# Side chain by side chain: a minibinder for a Ferrimicrobium oxidase

The target was a putative pyridoxine/pyridoxamine 5'-phosphate oxidase from Ferrimicrobium.

Target sequence: MASPPTIDFLDTHHHAVLGTYRKDRSIQLSPVLAVRLTPNTIGISSRETAIKTKNLRNNPAAFVCVFPDTFFGDWIQVDGVASVHSLPEAMEELIQYYRLAAGEHDDWEGYRTSMIAERRVLIEITTTRIGPSISG

Starting binder sequence: MTENEIFDELEELIARLILAMKAYQEEAEPLVDSLGDKELKEFIIEDFTKIFQGVWKIIEEVDK

Modelled complex:
Amino acid sequence: MASPPTIDFLDTHHHAVLGTYRKDRSIQLSPVLAVRLTPNTIGISSRETAIKTKNLRNNPAAFVCVFPDTFFGDWIQVDGVASVHSLPEAMEELIQYYRLAAGEHDDWEGYRTSMIAERRVLIEITTTRIGPSISG
Amino acid sequence: MTENEIFDELEELIARLILAMKAYQEEAEPLVDSLGDKELKEFIIEDFTKIFQGVWKIIEEVDK
Repeated sequence: MASPPTIDFLDTHHHAVLGTYRKDRSIQLSPVLAVRLTPNTIGISSRETAIKTKNLRNNPAAFVCVFPDTFFGDWIQVDGVASVHSLPEAMEELIQYYRLAAGEHDDWEGYRTSMIAERRVLIEITTTRIGPSISG
Repeated sequence: MTENEIFDELEELIARLILAMKAYQEEAEPLVDSLGDKELKEFIIEDFTKIFQGVWKIIEEVDK
């Protein structure tokens, strides 16, 4: 039982499925790119208008399964509580998110303009439960 | 349906596809592991990995 948490897996793996609750308590699943923002927080980029964003504003419980690059590799579940961060305050978090997911952008001014036009948000999930790591 | 609603529906269908692939993987992995032919094993693993990565390329383009 002394295994360390495996949230470090998100430093190099970002393909994930996010589970959120609808108002009727059914679960909606969304494919997302998840990054580790801090030792115990996950970042996900979304739109203000996305159903996942609206669900998390209503019920902040979030469930994230993060997958390896290979089909038969191990994967991890992380559960947490979401906070939705809107523009303009989220802009620097969205830039940090992009760097962690994809590296330096060729045109940060263009990126800022796009985030505003798309009404992007940063969903920050503070982890409450990590694992188990699941191998297929 | 609005464009946002269409996009949200398509994303949920992709998530369901990903989970169906992982359900298949759970049953397939011990069978593949039992193969004696190493070359066949590697071929199967590689092909499913390419398919899996192809699904994620769609998400990578829209979700940065």

All structures and outcomes described here were predicted by computer, and none was measured in an experiment.

## Round 1: E29L

Replacing glutamate with leucine at position 29, in the binder's first helix, left the ranking about the same. The glutamate had rested against target F72 and G136, while leucine kept only F72. A more hydrophobic partner for that ring brought no evident benefit, and E29 stayed.

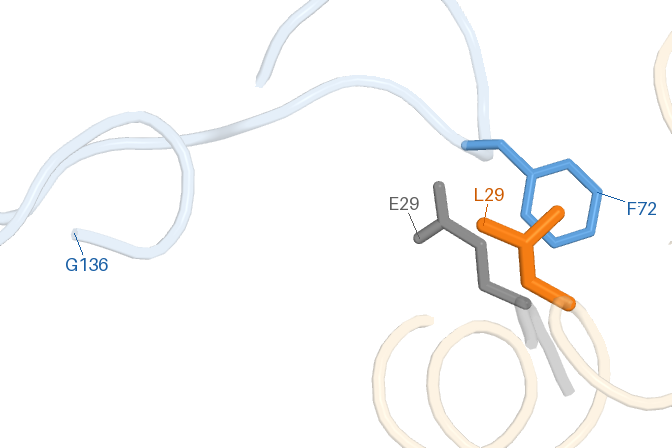
E29L beside target F72 and G136, with the old side chain in gray, the new one in orange and target residues in blue. These views use one predicted model apiece and draw its polar contacts as dashes; a bond that most other predictions lack is treated as absent in the text.

## Round 2: E12Y and F52W

With E12Y in the first helix and F52W in the second, the design ranked better. Binder position 12 traded a salt bridge with target R22 for packing against target Q28 and L29. The new tryptophan kept the phenylalanine's contacts with target F67 and F71, reached T70, and hydrogen-bonded to the backbone of P68. Elsewhere, binder N4 lost its hydrogen bonds to target R47 and T49, and binder D8 lost its salt bridge to that arginine.

Tryptophan has a ring NH that phenylalanine lacks, which may suit a loop offering both aromatic rings and free backbone oxygens. Either substitution could have driven the gain, and both entered the parent sequence, the best design so far.

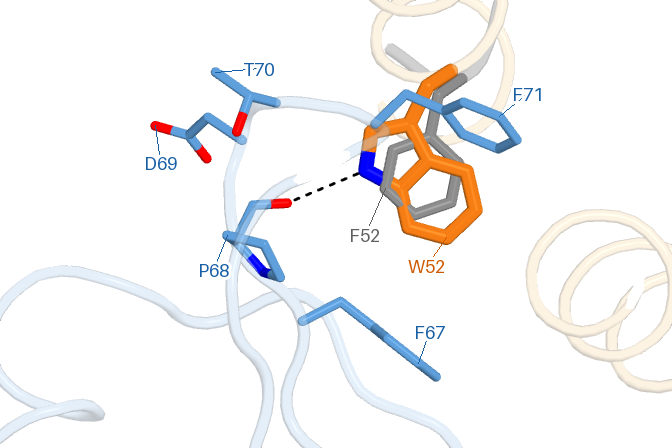
F52W with target F67, P68, D69, T70 and F71.

## Round 3: K22A and W56F

The pairing of K22A and W56F ranked worse than the parent sequence. Binder K22 had lain against target F67 and hydrogen-bonded to the backbone of F71, whereas alanine only grazed F67. On the second helix, W56 had covered target H15, A16 and F67, but phenylalanine reached just H15.

New packing by binder F7 and L19 apparently did not make up for the smaller side chains. The two effects could not be separated, and neither substitution was kept.

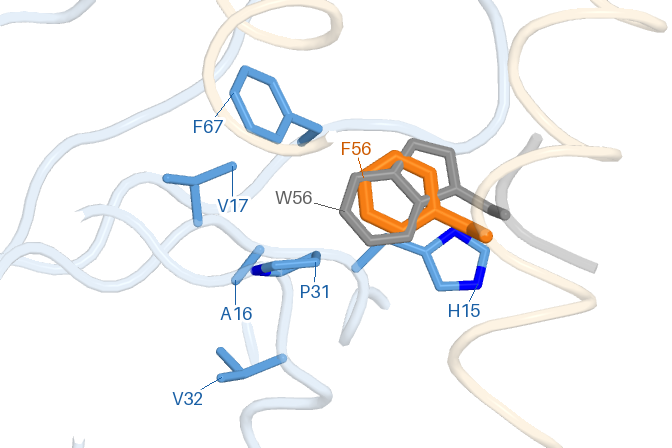
W56F among target H15, A16, V17, P31, V32 and F67.

## Round 4: W52Y and E60K

Two second-helix substitutions, W52Y and E60K, together gave a worse ranking. Tyrosine preserved the hydrogen bond to the target's P68 backbone but touched D69 in place of F67. Lysine stayed against target L33 while losing the glutamate's hydrogen bond to target H15.

Binder W56 also lost target F67, and binder Y24 lost target F71. Poorer coverage of those rings was one plausible cause and the missing hydrogen bond another. Both substitutions were dropped.

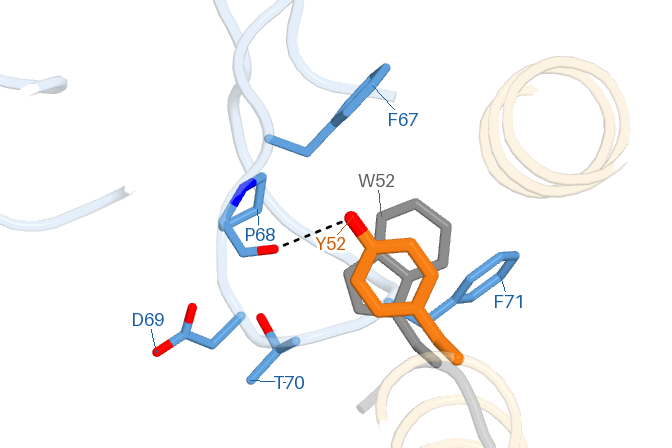
W52Y alongside the target segment from F67 to F71.

## Round 5: M21Y

On its own, M21Y in the first helix ranked far worse. Methionine had packed against target F71, but the variant could not be placed on the target with confidence, so its contacts were unknown. Perhaps a rigid, bulky ring could not fit where a flexible chain had. The parent sequence retained M21.

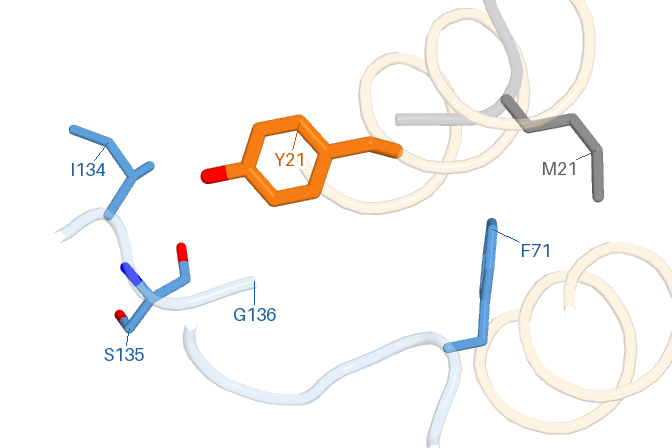
M21Y laid onto the earlier design's pose, near target F71, I134, S135 and G136.

## Round 6: D63W

Near the end of the second helix, D63W made little difference to the ranking. Binder D63 had formed a backbone hydrogen bond with target R120, while tryptophan found no consistent partner. Binder I14 picked up target P31, but the large new ring seemed to add nothing itself and was not kept.

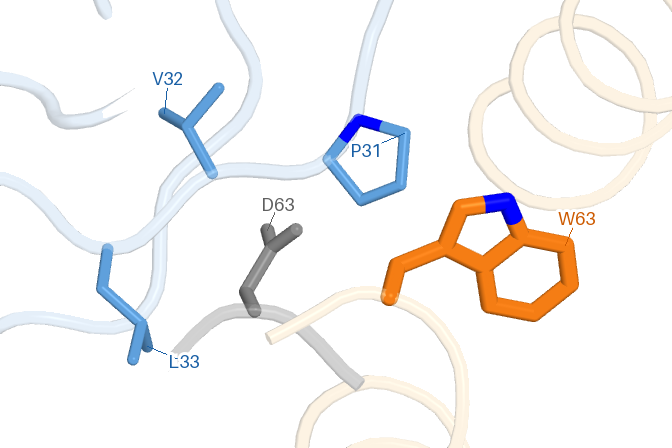
D63W with target P31, V32 and L33.

## Round 7: N4E and I59M

A variant carrying N4E and I59M ranked roughly level with the parent sequence. Early in the first helix, glutamate packed against and hydrogen-bonded to target T49, which asparagine had only brushed. In the second helix, methionine met target P31 just as isoleucine had. The added hydrogen bond came with no net gain, and neither substitution went forward.

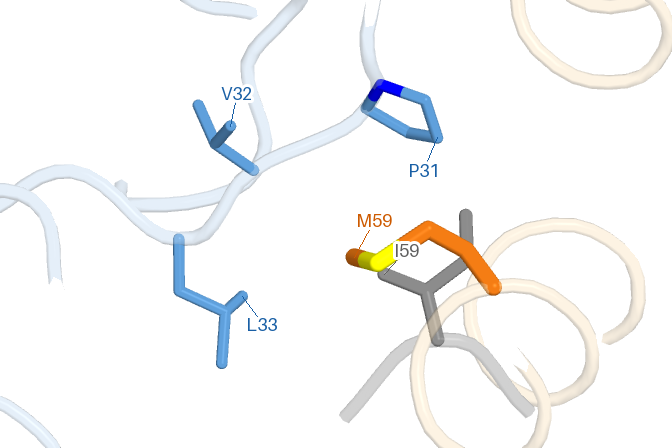
I59M near target P31, V32 and L33.

## Round 8: Q25Y

The design ranked worse with Q25Y in the first helix. Tyrosine touched the same target residues as glutamine, F71, F72 and G136, but lost the hydrogen bond to the G136 backbone. Binder F48 also parted from target F72, and binder W52 from target T70, suggesting that the added bulk disturbed the loop's fit against the second helix. The substitution was discarded.

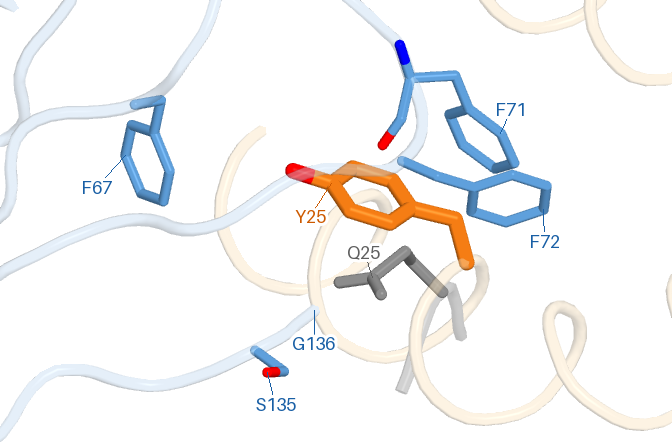
Q25Y among target F67, F71, F72, S135 and G136.

## Round 9: Y12F and F48Y

Removing one hydroxyl with Y12F and adding another with F48Y left the ranking essentially unchanged. Binder position 12 kept target L29 but lost Q28, while binder position 48 held target F71 and F72 with either ring. A few contacts appeared elsewhere, including binder I59 with target L33. Neither hydroxyl looked decisive, although opposing effects could have cancelled. The parent sequence stood.

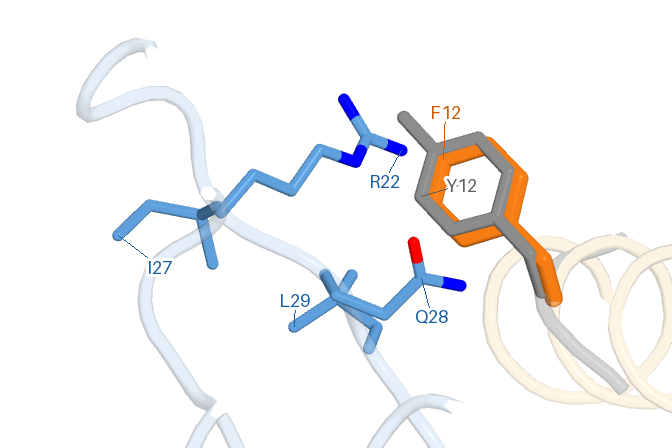
Y12F beside target R22, I27, Q28 and L29.

## Round 10: Q25N

Shortening the side chain by one carbon with Q25N produced about the same ranking. Asparagine stayed against target F71 and F72, and its hydrogen bond went to the backbone of F71 in place of G136. Binder F7, K22 and V32 gained packing too, without a net benefit. The site seemed to tolerate a smaller amide better than a large ring, but the substitution was not adopted.

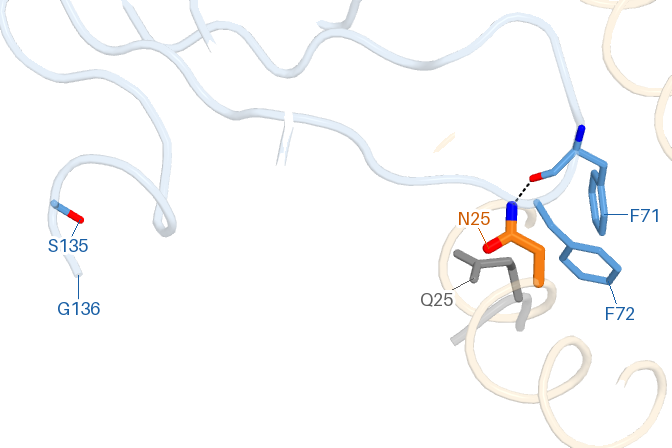
Q25N with target F71, F72, S135 and G136.

## Round 11: Q25A

Cutting the same side chain to a methyl group with Q25A made the design rank far better. Alanine gave up target G136, hydrogen bond included, yet still touched F71 and F72. Binder W52 gained a hydrogen bond to the backbone of target T70.

Taken with tyrosine and asparagine, this suggested that room mattered more here than a polar contact. A very small side chain may let the target loop settle against both helices, and alanine also favors helical structure. Q25A joined the parent sequence.

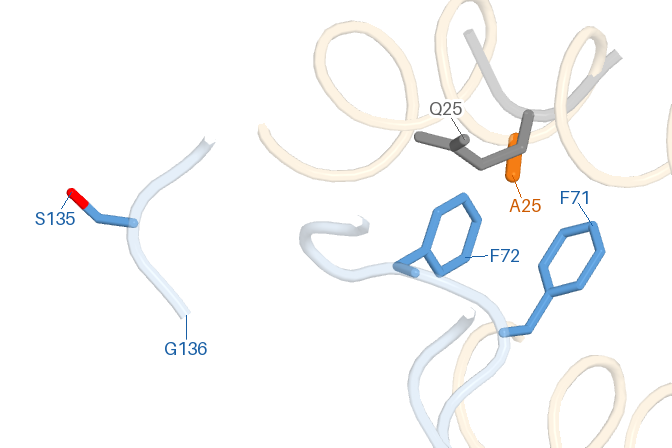
Q25A with target F71, F72, S135 and G136.

## Round 12: I45K

The ranking hardly moved with I45K in the second helix. Both residues leaned on target F72, probably because lysine's hydrocarbon stem could stand in for isoleucine while its charge faced water. I45 remained.

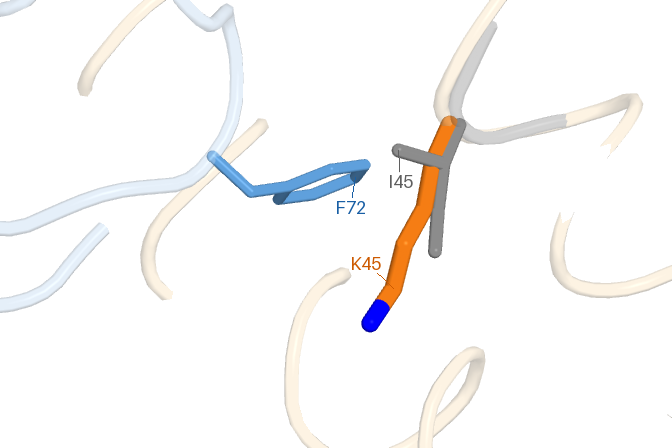
I45K next to target F72.

## Round 13: F7K and Y24F

Together, the first-helix substitutions F7K and Y24F ranked better. Binder F7 had lacked a stable partner, and lysine only skimmed target R47. Binder position 24 packed against target F71 with or without its hydroxyl.

Elsewhere, the gains included a salt bridge from binder D63 to target R47 and a hydrogen bond from binder N4 to target T49, while the losses included the hydrogen bond from binder E60 to target H15. These mixed shifts did not clearly explain the result or single out either substitution. Both were carried forward.

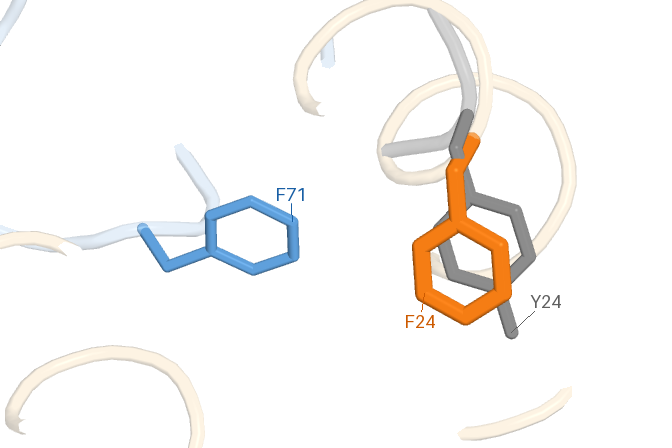
Y24F next to target F71.

## Round 14: E29Y

With E29Y, the binder ranked on a par with the parent sequence. Tyrosine contacted target F72 as glutamate had, while neighboring binder A28 lost touch with that ring. Like leucine earlier, tyrosine offered no advantage, which suggested a tolerant position. E29 was retained.

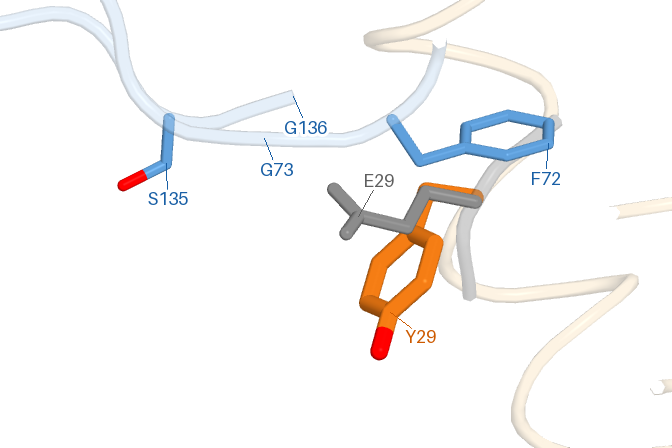
E29Y near target F72, G73, S135 and G136.

## Round 15: I18L

Swapping isomers with I18L in the first helix had no clear effect on the ranking. Isoleucine had touched target V17 and F67, whereas leucine touched V17 and P31. Binder N4 lost a hydrogen bond to target T49, and binder W52 lost packing against target T70. This hydrophobic patch appeared to accept either shape, and I18 stayed.

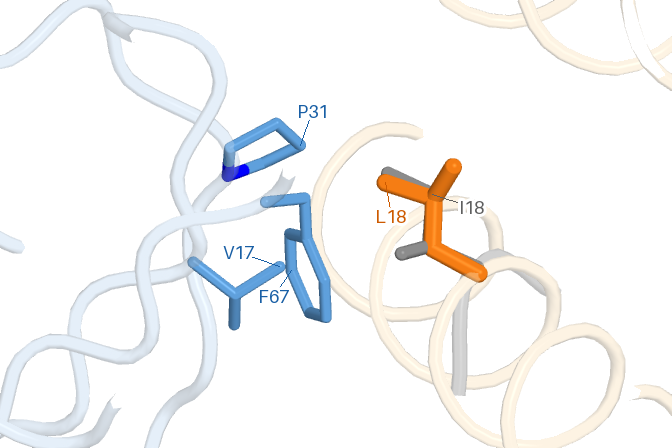
I18L among target V17, P31 and F67.

## Round 16: N4D

Adding a negative charge with N4D left the design ranked about where it was. Asparagine had hydrogen-bonded to target R47 and T49. Aspartate formed a salt bridge with R47 and kept one bond to T49, but lost the packing and the backbone hydrogen bond there. The trade seemed even, and the parent sequence kept N4.

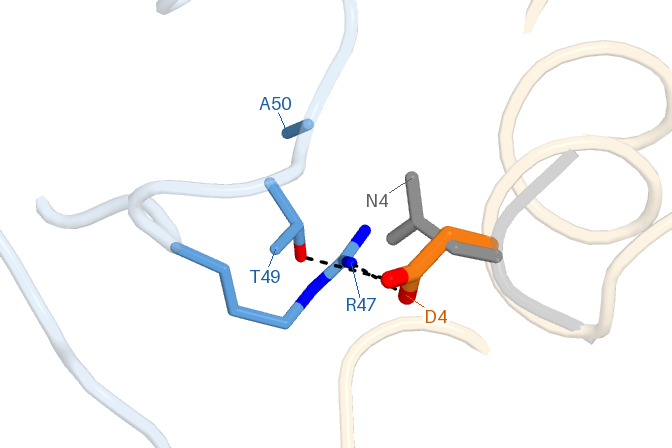
N4D beside target R47, T49 and A50.

## Round 17: I59A

The second-helix substitution I59A ranked better. Alanine still touched target P31, as isoleucine had. Binder K7, I14 and A15 gained contacts with target R47, P31 and S30, respectively, while binder A15 lost target P31 and binder F48 lost target F72.

A smaller residue may have let the helices sit more comfortably around the proline, a reading consistent with the lack of gain when methionine was tried alongside N4E. I59A was kept.

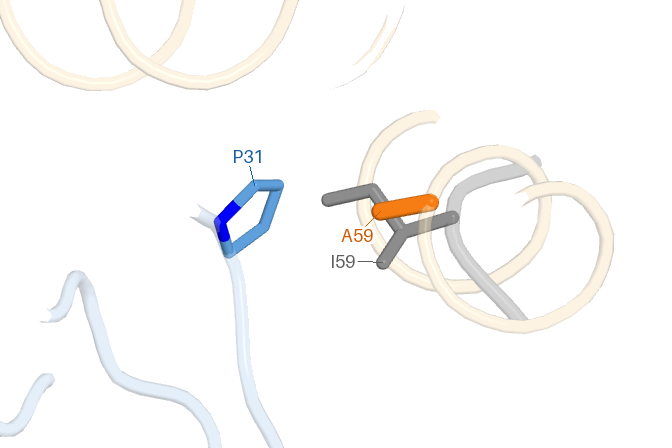
I59A next to target P31.

## The final design

The best design overall carried F7K, E12Y, Y24F, Q25A, F52W and I59A. It ranked far better than the start, and its interface was predicted with confidence.

Final binder sequence: MTENEIKDELEYLIARLILAMKAFAEEAEPLVDSLGDKELKEFIIEDFTKIWQGVWKIAEEVDK

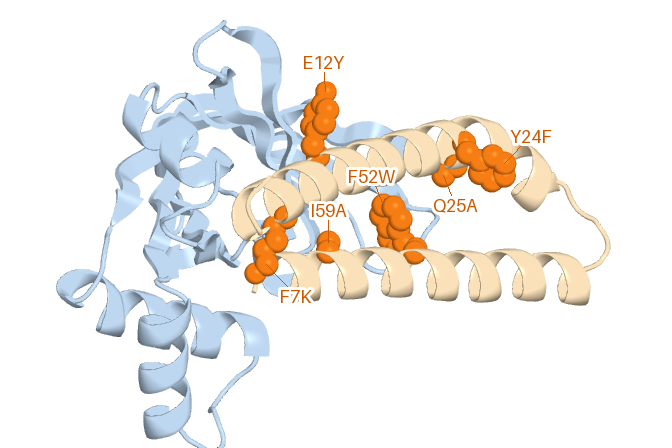
The whole final complex, with the target in pale blue, the binder in pale orange and side chains that differ from the start as orange spheres.

## What this target wants from a binder

The predictions favored a close hydrophobic fit around target F67, F71 and F72, built from binder residues including I18, M21, F24, A25, F48, W52 and W56. Tryptophan at binder position 52 combined that packing with hydrogen bonds to the target backbone, and an aromatic ring at binder position 12 covered target L29, though the two were only introduced together. The clearest individual gains came from alanine at binder positions 25 and 59, facing the target's F71–F72 pair and P31, respectively.

Polar binder residues N4, D8, E11 and D63 met the region around target R47, T49 and K52, although adding negative charge at binder position 4 brought no benefit. Binder positions 18, 29, 45 and 63 tolerated the alternatives tried.

The predictions argued against tyrosine at binder position 25 and especially at 21. They also disfavored shrinking K22 and W56 together, and combining W52Y with E60K. Overall, they preferred large side chains where these could spread across the target's surface, and small ones where the target seemed to need room.